# Designing a minibinder against a bacterial CRM domain protein

The target was a CRM domain-containing protein from Bacilli, a member of a family known for binding RNA. Its sequence here may represent a single domain.

Target sequence: MNLTGKQKRFLRSKAHHLNPIFQIGKNGLNKEVIVQINEALEKRELIKVGLLQNTDEVAQDVADALEKEIGCNAVQVIGRVIVLFKKSNQEKYQRISTEIPRAK

The site comprised a short strand, nearby loops and a helical face, and was approached by a helical minibinder of 69 residues.

Starting binder sequence: QEESESSREYYELLFRSLNEFLYIFGASPEQAERFQQEFKRQMQKYEQDEDQAQRAFLQMTREVRKELQ

A model of the two together, with the target as the first chain:
């Protein structure tokens, strides 16, 4: 999904209070982790994931991989925390995506 | 500063993440307590092994998904 700067700022604001739902360790991303992250995005649309200090991964590289593998948007990368957004396919879970400021 | 991590820090990060996962997937208080107690038991077993602690976390989230689907 192509997000404008205004839309990204909105999402970052909505994400401010979230706790990470996953911690990525030294084994990095694998298929199971990716599947679980995608399922969480389907239910919540906006989540945080963290990297444990024992990982050799660079947070931006992980964010890029998640965007590629899941089709989500990494709307913020700060330190070891990544904020991800993906519009849910199920209307009952589309809460964040219905609140995003419209693009002109 | 981030290099002064301890196994207690890994445990706390994983436990917080499990609780958020339980919330997203709609665990009842009773279900959440059961998963939380099992997680604590696993973390005591793997106290100084971050890789095994993370594997136990991933197994736990897998079981949460199965039970709460």
């Amino acid at each position: 999904m192509n997000l404008t700067g205004k839309q990204k700022r909105f999402l970052r604001s909505k994400a401010h209070h979230l706790n990470p739902i996953f911690q990525i360790g030294k084994n990095g991303l694998n298929k199971e982790v990716i599947v679980q992250i995608n399922e969480a995005l389907e239910k919540r649309e906006l989540i945080k994931v963290g990297l444990l200090q024992n990982t050799d991964e660079v947070a931006q590289d992980v964010a890029d991989a998640l965007e590629k593998e899941i089709g989500c948007n990494a709307v913020q990368v700060i330190g070891r925390v990544i904020v991800l957004f993906k519009k849910s396919n199920q209307e009952k879970y589309q809460r964040i995506s219905t609140e995003i400021p419209r693009a002109k | 500063q981030e290099e002064s991590e301890s196994s207690r820090e890994y445990y706390e990060l994983l436990f917080r993440s499990l609780n958020e996962f339980l919330y997203i997937f709609g665990a009842s208080p009773e279900q959440a307590e059961r998963f939380q107690q099992e997680f604590k038991r696993q973390m005591q077993k793997y106290e100084q092994d971050e890789d095994q602690a993370q594997r136990a976390f991933l197994q736990m989230t897998r079981e949460v998904r199965k039970e709460l689907q």

Initially, binder helix 1 ran from target Leu52 and Asn54, past Gln23 and Ile21, to Lys43 and Arg44. Helix 3 ran from target Asn27 and Asn54, across Phe22, to Gln36 and Glu39. All structures and binding outcomes described here were predicted rather than measured. Each candidate was made from, and compared with, the best design so far, called the working design. Changes always refer to binder residues.

1. Glu5Asn/Leu13Tyr/Phe25Trp/Arg65Tyr scored below the starting design and was dropped. In helix 1, Leu13 had rested against target Gln23 and Leu52, and Phe25 against target Lys43. In helix 3, Arg65 had formed a salt bridge with target Glu39. Added bulk or the lost charge may have been responsible, but the candidate could not be placed reliably on the target.

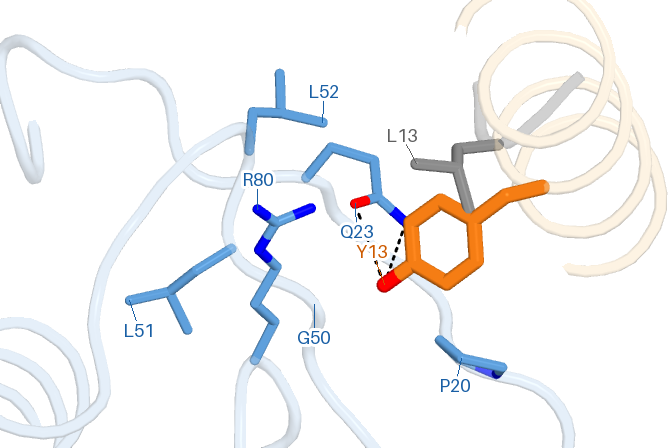
Leu13Tyr is shown near target Gln23 and Leu52, with the old side chain gray, the new one orange and target residues blue. Each close-up shows one of several predicted models, with close polar atoms joined by dashes; the description keeps to bonds found in a majority of the models.

2. Ser6Arg, early in helix 1, left predicted binding essentially unchanged and was not kept. Serine had made no steady contact, and the longer arginine only grazed target Gln53.

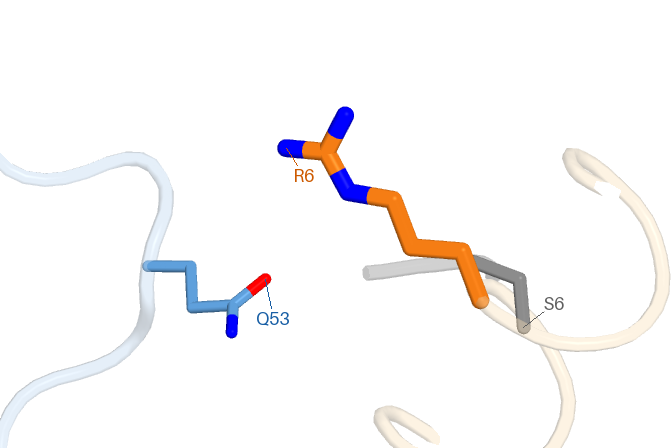
Ser6Arg is shown beside target Gln53.

3. With Glu2Ser, computed binding stayed about level, and the working design stood. Neither side chain engaged the target from this end of helix 1.

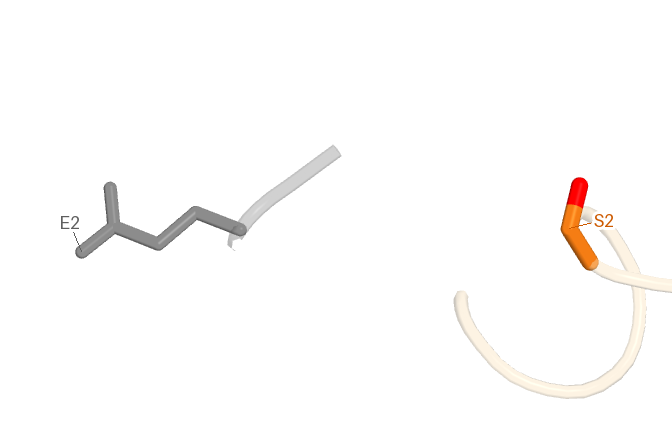
Glu2Ser is shown with the old binder laid onto the new pose and no target residue close enough to draw.

4. Gln1Thr/Glu2Asn/Glu5Ser/Phe25Gln greatly reduced predicted binding and was discarded. Of the replaced residues, only Phe25 had steadily touched the target, at Lys43. Loss of its ring was therefore the likeliest cause, though the change was not isolated and no dependable pose emerged.

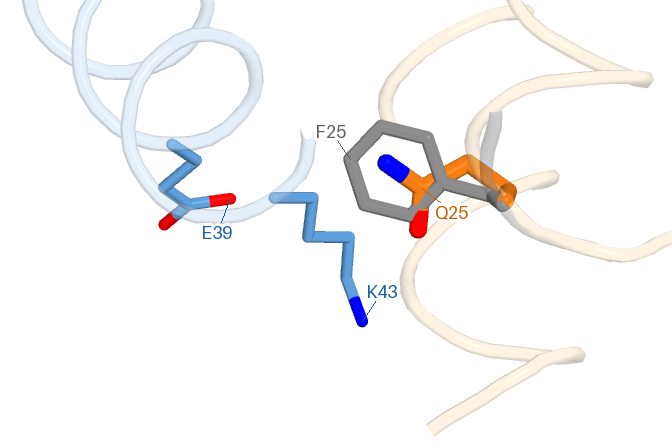
Phe25Gln is shown near target Glu39 and Lys43, with the candidate laid onto the earlier pose.

5. Ser6Arg/Ile24Val/Leu58Ile improved predicted binding and became the working design. Arg6 made no steady contact, while Val24 kept target Ile21 and Arg44 but gave up Lys43. In helix 3, Ile58 lay against target Phe22 and Val33, as leucine had, and its backbone gained a hydrogen bond to target Gln36. Binder Thr61 and Arg62 also reached target Phe22 and Glu32, respectively. The helix may have settled more snugly, but no single change could be credited.

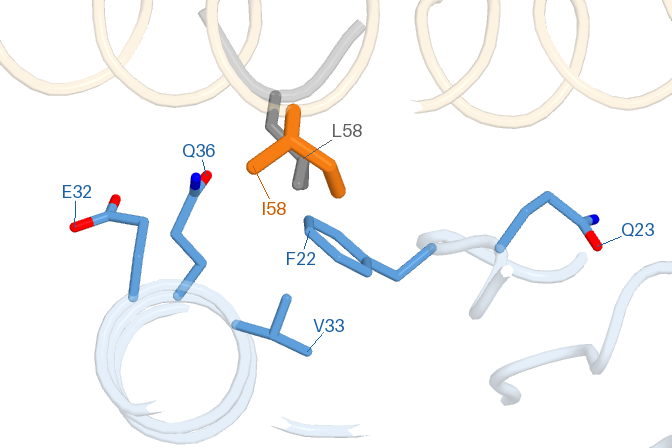
Leu58Ile is shown among target Phe22, Val33 and Gln36.

6. With Leu14Tyr, in helix 1, computed binding went up, and the change was carried forward. Leucine had touched only target Gln23, whereas tyrosine spanned Gln23 and Leu52. Nearby, binder Tyr10 and Leu13 recovered contacts with target Asn54 and Gln23, respectively. The broad ring probably covered the surface between strand and loop more fully.

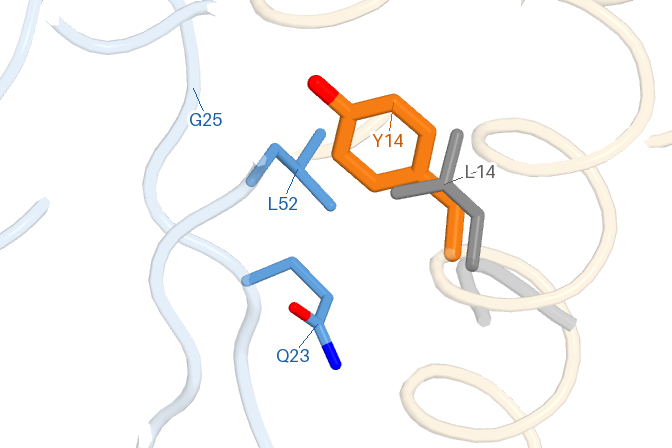
Leu14Tyr is shown with target Gln23, Gly25 and Leu52.

7. Phe21Trp, also in helix 1, scored far below the working design and was set aside. Phenylalanine had touched target Ile21, and the larger indole extended to Phe22, Gln36 and Ala40. Binder Phe25 meanwhile lost target Glu39 and Ala40. The two rings may have competed for room, although the contacts did not clearly explain so large a fall.

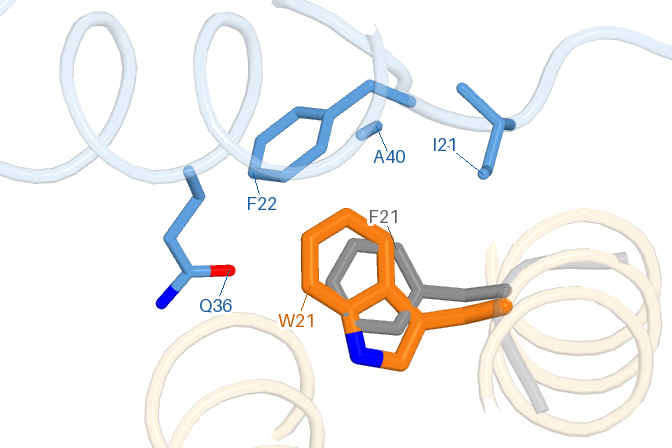
Phe21Trp is shown among target Ile21, Phe22, Gln36 and Ala40.

8. Phe21Trp/Tyr23Glu/Asp51Gly/Thr61Asn scored above the working design and replaced it. Trp21 now reached target Glu39 as well as Ile21, Phe22, Gln36 and Ala40. In helix 3, Thr61 had lain against target Phe22 and Gln36, whereas Asn61 left the former and hydrogen-bonded to the latter. Binder Glu23 only brushed target Arg44, and Gly51, like the aspartate before it, skimmed target Lys26 and Asn27. The value of tryptophan evidently depended on its companions. Asn61, which shared target Gln36 with it, was a plausible but unproven partner.

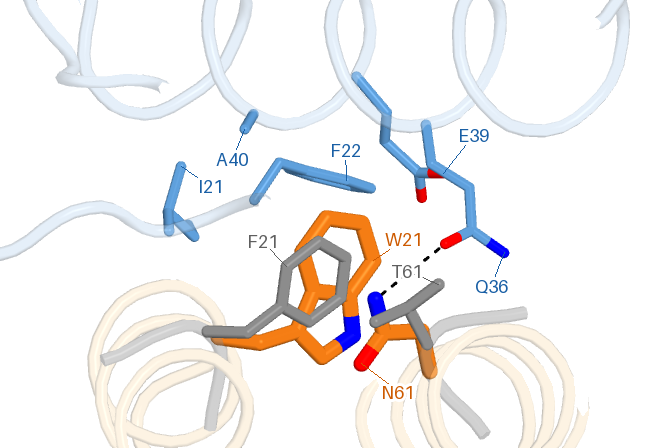
Phe21Trp and Thr61Asn are shown with target Ile21, Phe22, Gln36, Glu39 and Ala40.

9. Ser17Val/Glu23Asp/Ile58His/Gln69Trp sent computed binding sharply down and was dropped. From the middle of helix 1, Ser17 had hydrogen-bonded to target Gln23 and the backbone of Pro20, which a valine side chain cannot do. Histidine also put a polar ring where Ile58 had met the target helix. Either could have mattered, but the new pose was too uncertain to tell.

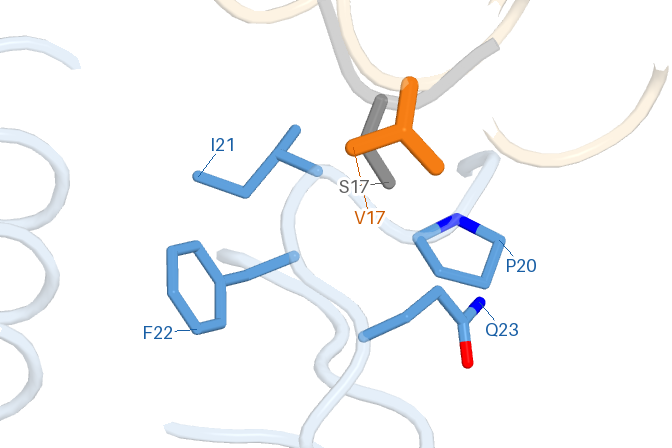
Ser17Val is shown beside target Pro20, Ile21, Phe22 and Gln23.

10. For Asn61Leu, predicted binding was greatly reduced, so asparagine stayed. Leucine leaned on target Phe22 and forfeited the hydrogen bond to target Gln36. Binder Ile58 also lost its backbone bond to that glutamine, and Trp21 lost target Glu39. Hydrophobic contact here was apparently a poor substitute for hydrogen bonding to the glutamine.

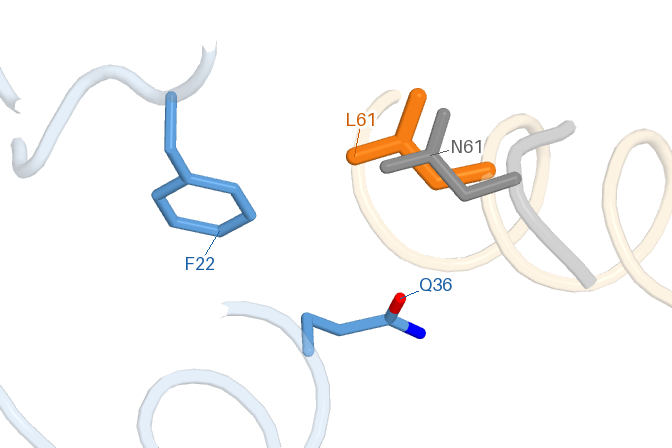
Asn61Leu is shown with target Phe22 and Gln36.

11. Gly51Trp/Gln54Leu/Arg62Val/Arg65Gln, all in helix 3, scored far below the working design and was discarded. Binder Gln54 had hydrogen-bonded to target Asn27, while Arg62 and Arg65 had paired with target Glu32 and Glu39. No reliable complex was obtained. Removing these polar partners, or adding bulk at position 51, could have accounted for the fall.

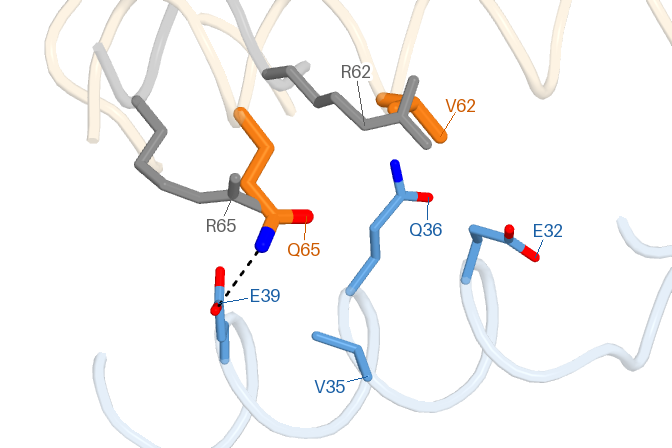
Arg62Val and Arg65Gln are shown near target Glu32, Gln36 and Glu39.

12. With Leu13Ile/Tyr14Leu/Glu20Asn/Ile58Val, computed binding went down steeply, and none was kept. Ile13 preserved its contacts, but Leu14 lost target Leu52, Asn20 traded target Asn19 for the backbone of Pro20, and Val58 retained only its backbone bond at target Gln36 while still touching Glu32. Binder Ser17 also lost its bond to target Pro20. Undoing the earlier gain from Tyr14 probably contributed.

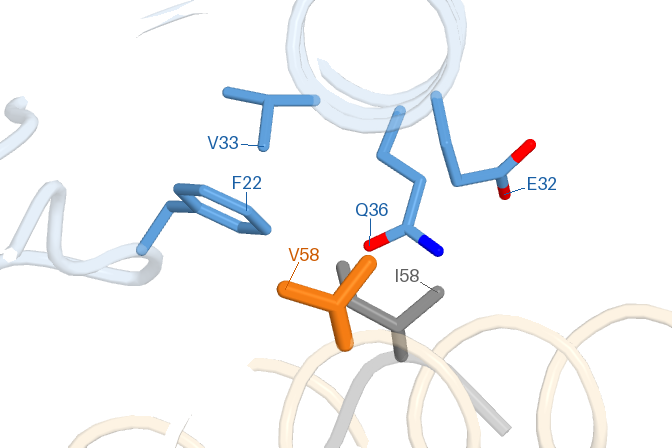
Ile58Val is shown among target Phe22, Glu32, Val33 and Gln36.

13. Glu23Lys, in helix 1, made no appreciable difference to predicted binding, and glutamate remained. It had only brushed target Arg44, and lysine made no steady contact. Tolerance of a reversed charge suggested a peripheral position.

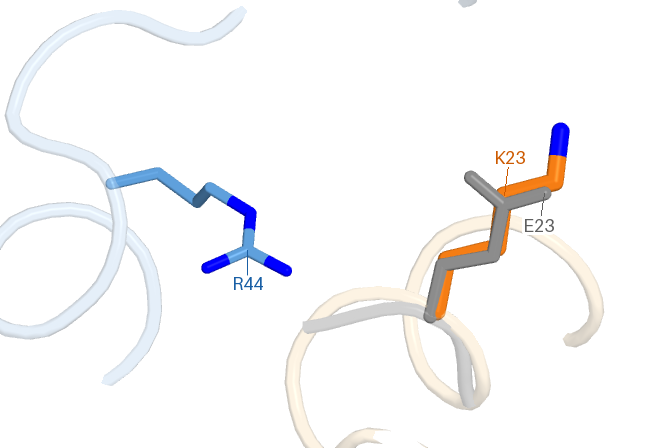
Glu23Lys is shown near target Arg44.

14. Arg62Ser scored about level with the working design and was not adopted. The salt bridge to target Glu32 gave way to a hydrogen bond with target Gln36, and binder Ile58 gained target Phe22 and Val33. Either these contacts compensated, or the bridge had contributed little.

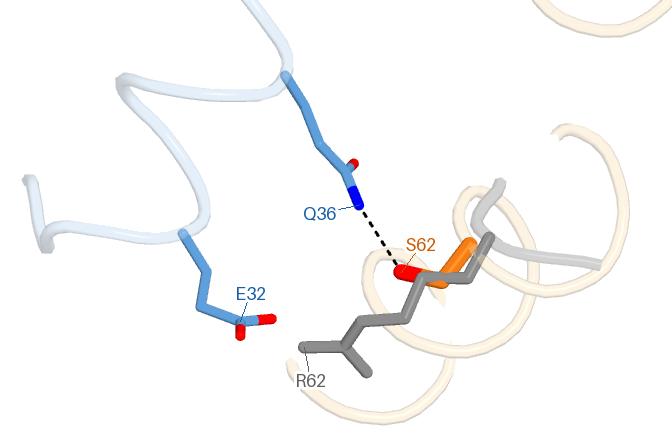
Arg62Ser is shown with target Glu32 and Gln36.

15. Tyr14Asp/Glu20Pro/Glu50Gly greatly reduced predicted binding and was dropped. The changes removed the ring covering target Gln23 and Leu52, a hydrogen-bond partner for target Asn19, and the helix 3 side chain that met target Lys26 and Asn54. Proline and glycine also tend to destabilize helices. Without a trustworthy pose, these remained only possible causes.

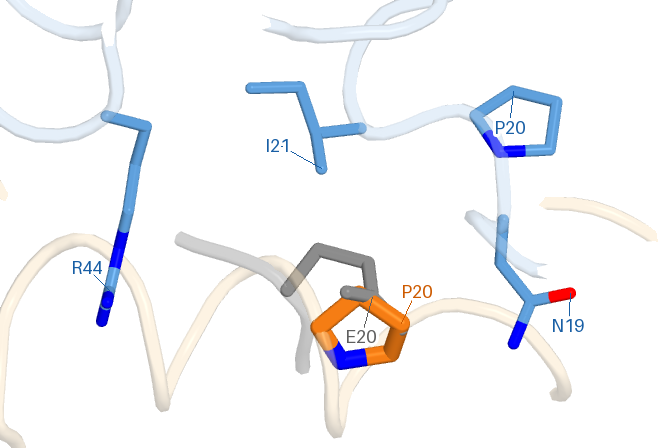
Glu20Pro is shown near target Asn19, Pro20, Ile21 and Arg44.

16. After Val24Ser/Glu50Lys/Gly51Glu/Arg65Trp, computed binding went far down, and the working design stood. Val24 had offered a nonpolar surface to target Ile21, Lys43 and Arg44, and Arg65 a countercharge to target Glu39. Lys50 may also have been repelled by target Lys26, though the candidate's placement was unresolved.

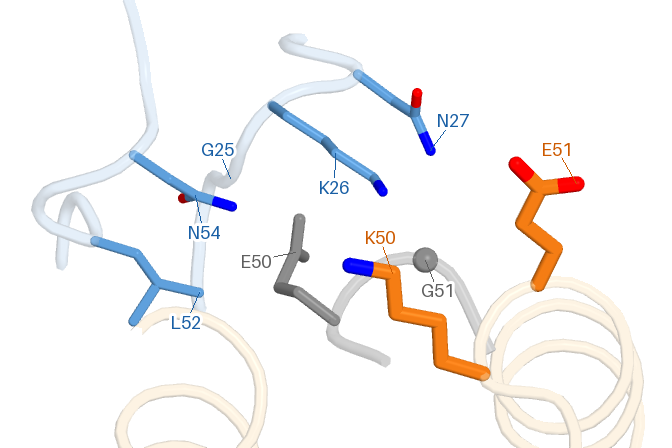
Glu50Lys and Gly51Glu are shown near target Lys26, Asn27 and Asn54, with the candidate laid onto the earlier pose.

17. Tyr10Leu/Phe25Asn/Gln69Asp scored far below the working design and was discarded. Leu10 kept target Leu52 but, lacking tyrosine's reach and hydroxyl, lost target Asn54. Asn25 hydrogen-bonded to target Lys43, where the ring had lain against both Glu39 and Lys43. The terminal Asp69 made no steady contact. Loss of aromatic surface toward both ends of helix 1 was a reasonable explanation.

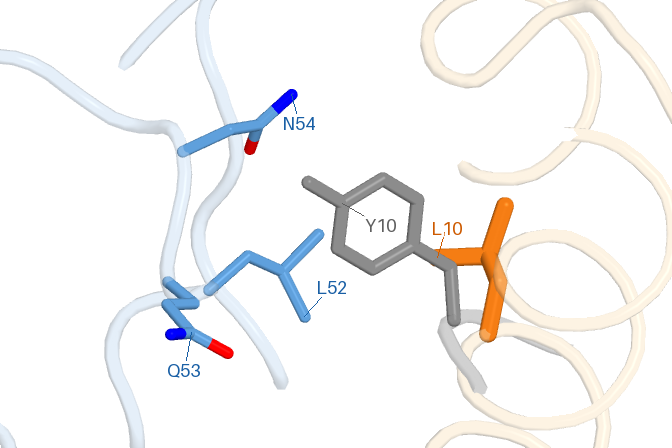
Tyr10Leu is shown beside target Leu52, Gln53 and Asn54.

18. Gln54Glu, in helix 3, improved predicted binding and was retained. Glutamine had hydrogen-bonded only to target Asn27. Glutamate kept that partner and also bonded to the backbone of target Gly25, Lys26 and Asn27. A carboxylate accepts hydrogen bonds through both oxygens, so it probably suited the loop's backbone NH groups well enough to outweigh losses elsewhere, including a salt bridge from binder Asp49 to target Lys26.

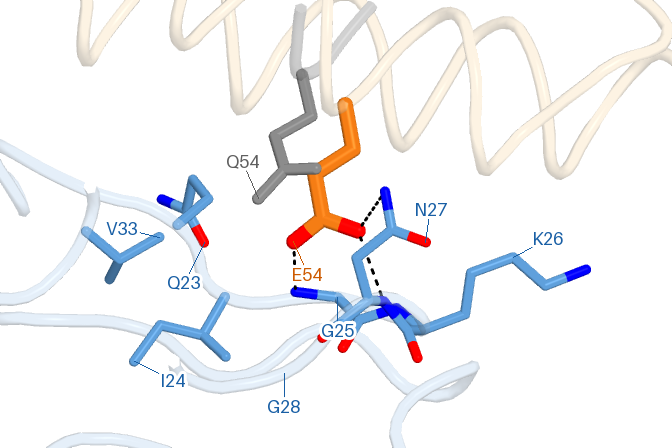
Gln54Glu is shown with target Gly25, Lys26, Asn27 and Gly28.

Candidate 18 was the best overall, with a confidently modelled interface and predicted binding far above that of the start. It carried Ser6Arg/Leu14Tyr/Phe21Trp/Tyr23Glu/Ile24Val/Asp51Gly/Gln54Glu/Leu58Ile/Thr61Asn.

Final binder sequence: QEESERSREYYELYFRSLNEWLEVFGASPEQAERFQQEFKRQMQKYEQDEGQAERAFIQMNREVRKELQ

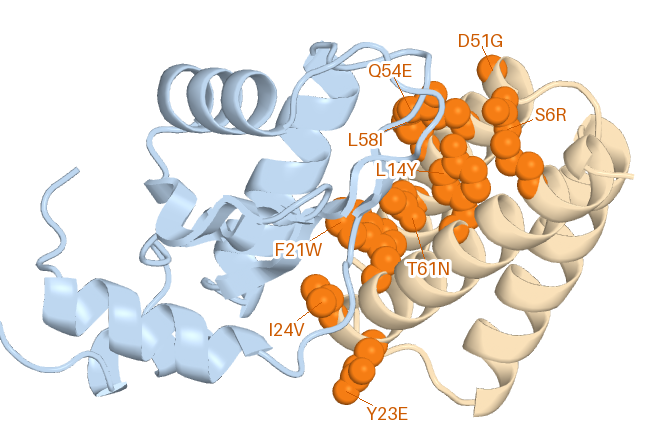
The final complex is shown with the target pale blue, the binder pale orange and side chains that differ from the start as orange spheres.

On the evidence of single changes, the predictions favored three binder features: tyrosine at 14 across target Gln23 and Leu52, a carboxylate at 54 facing the target backbone from Gly25 to Asn27, and a hydrogen-bonding asparagine at 61 beside target Gln36. Tryptophan at 21, between target Ile21 and the helical face, was favored only with its accompanying changes.

Combined changes gave weaker support for keeping aromatic rings at binder positions 10 and 25, serine at 17, aliphatic side chains at 13, 24 and 58, glutamates at 20 and 50, and arginine at 65 opposite target Glu39. Binder positions 2, 6, 23 and 62 tolerated the single changes tried. The predictions argued against leucine at 61, against introducing tryptophan at 21 alone and, less certainly, against trading interface rings for smaller side chains or placing proline within helix 1.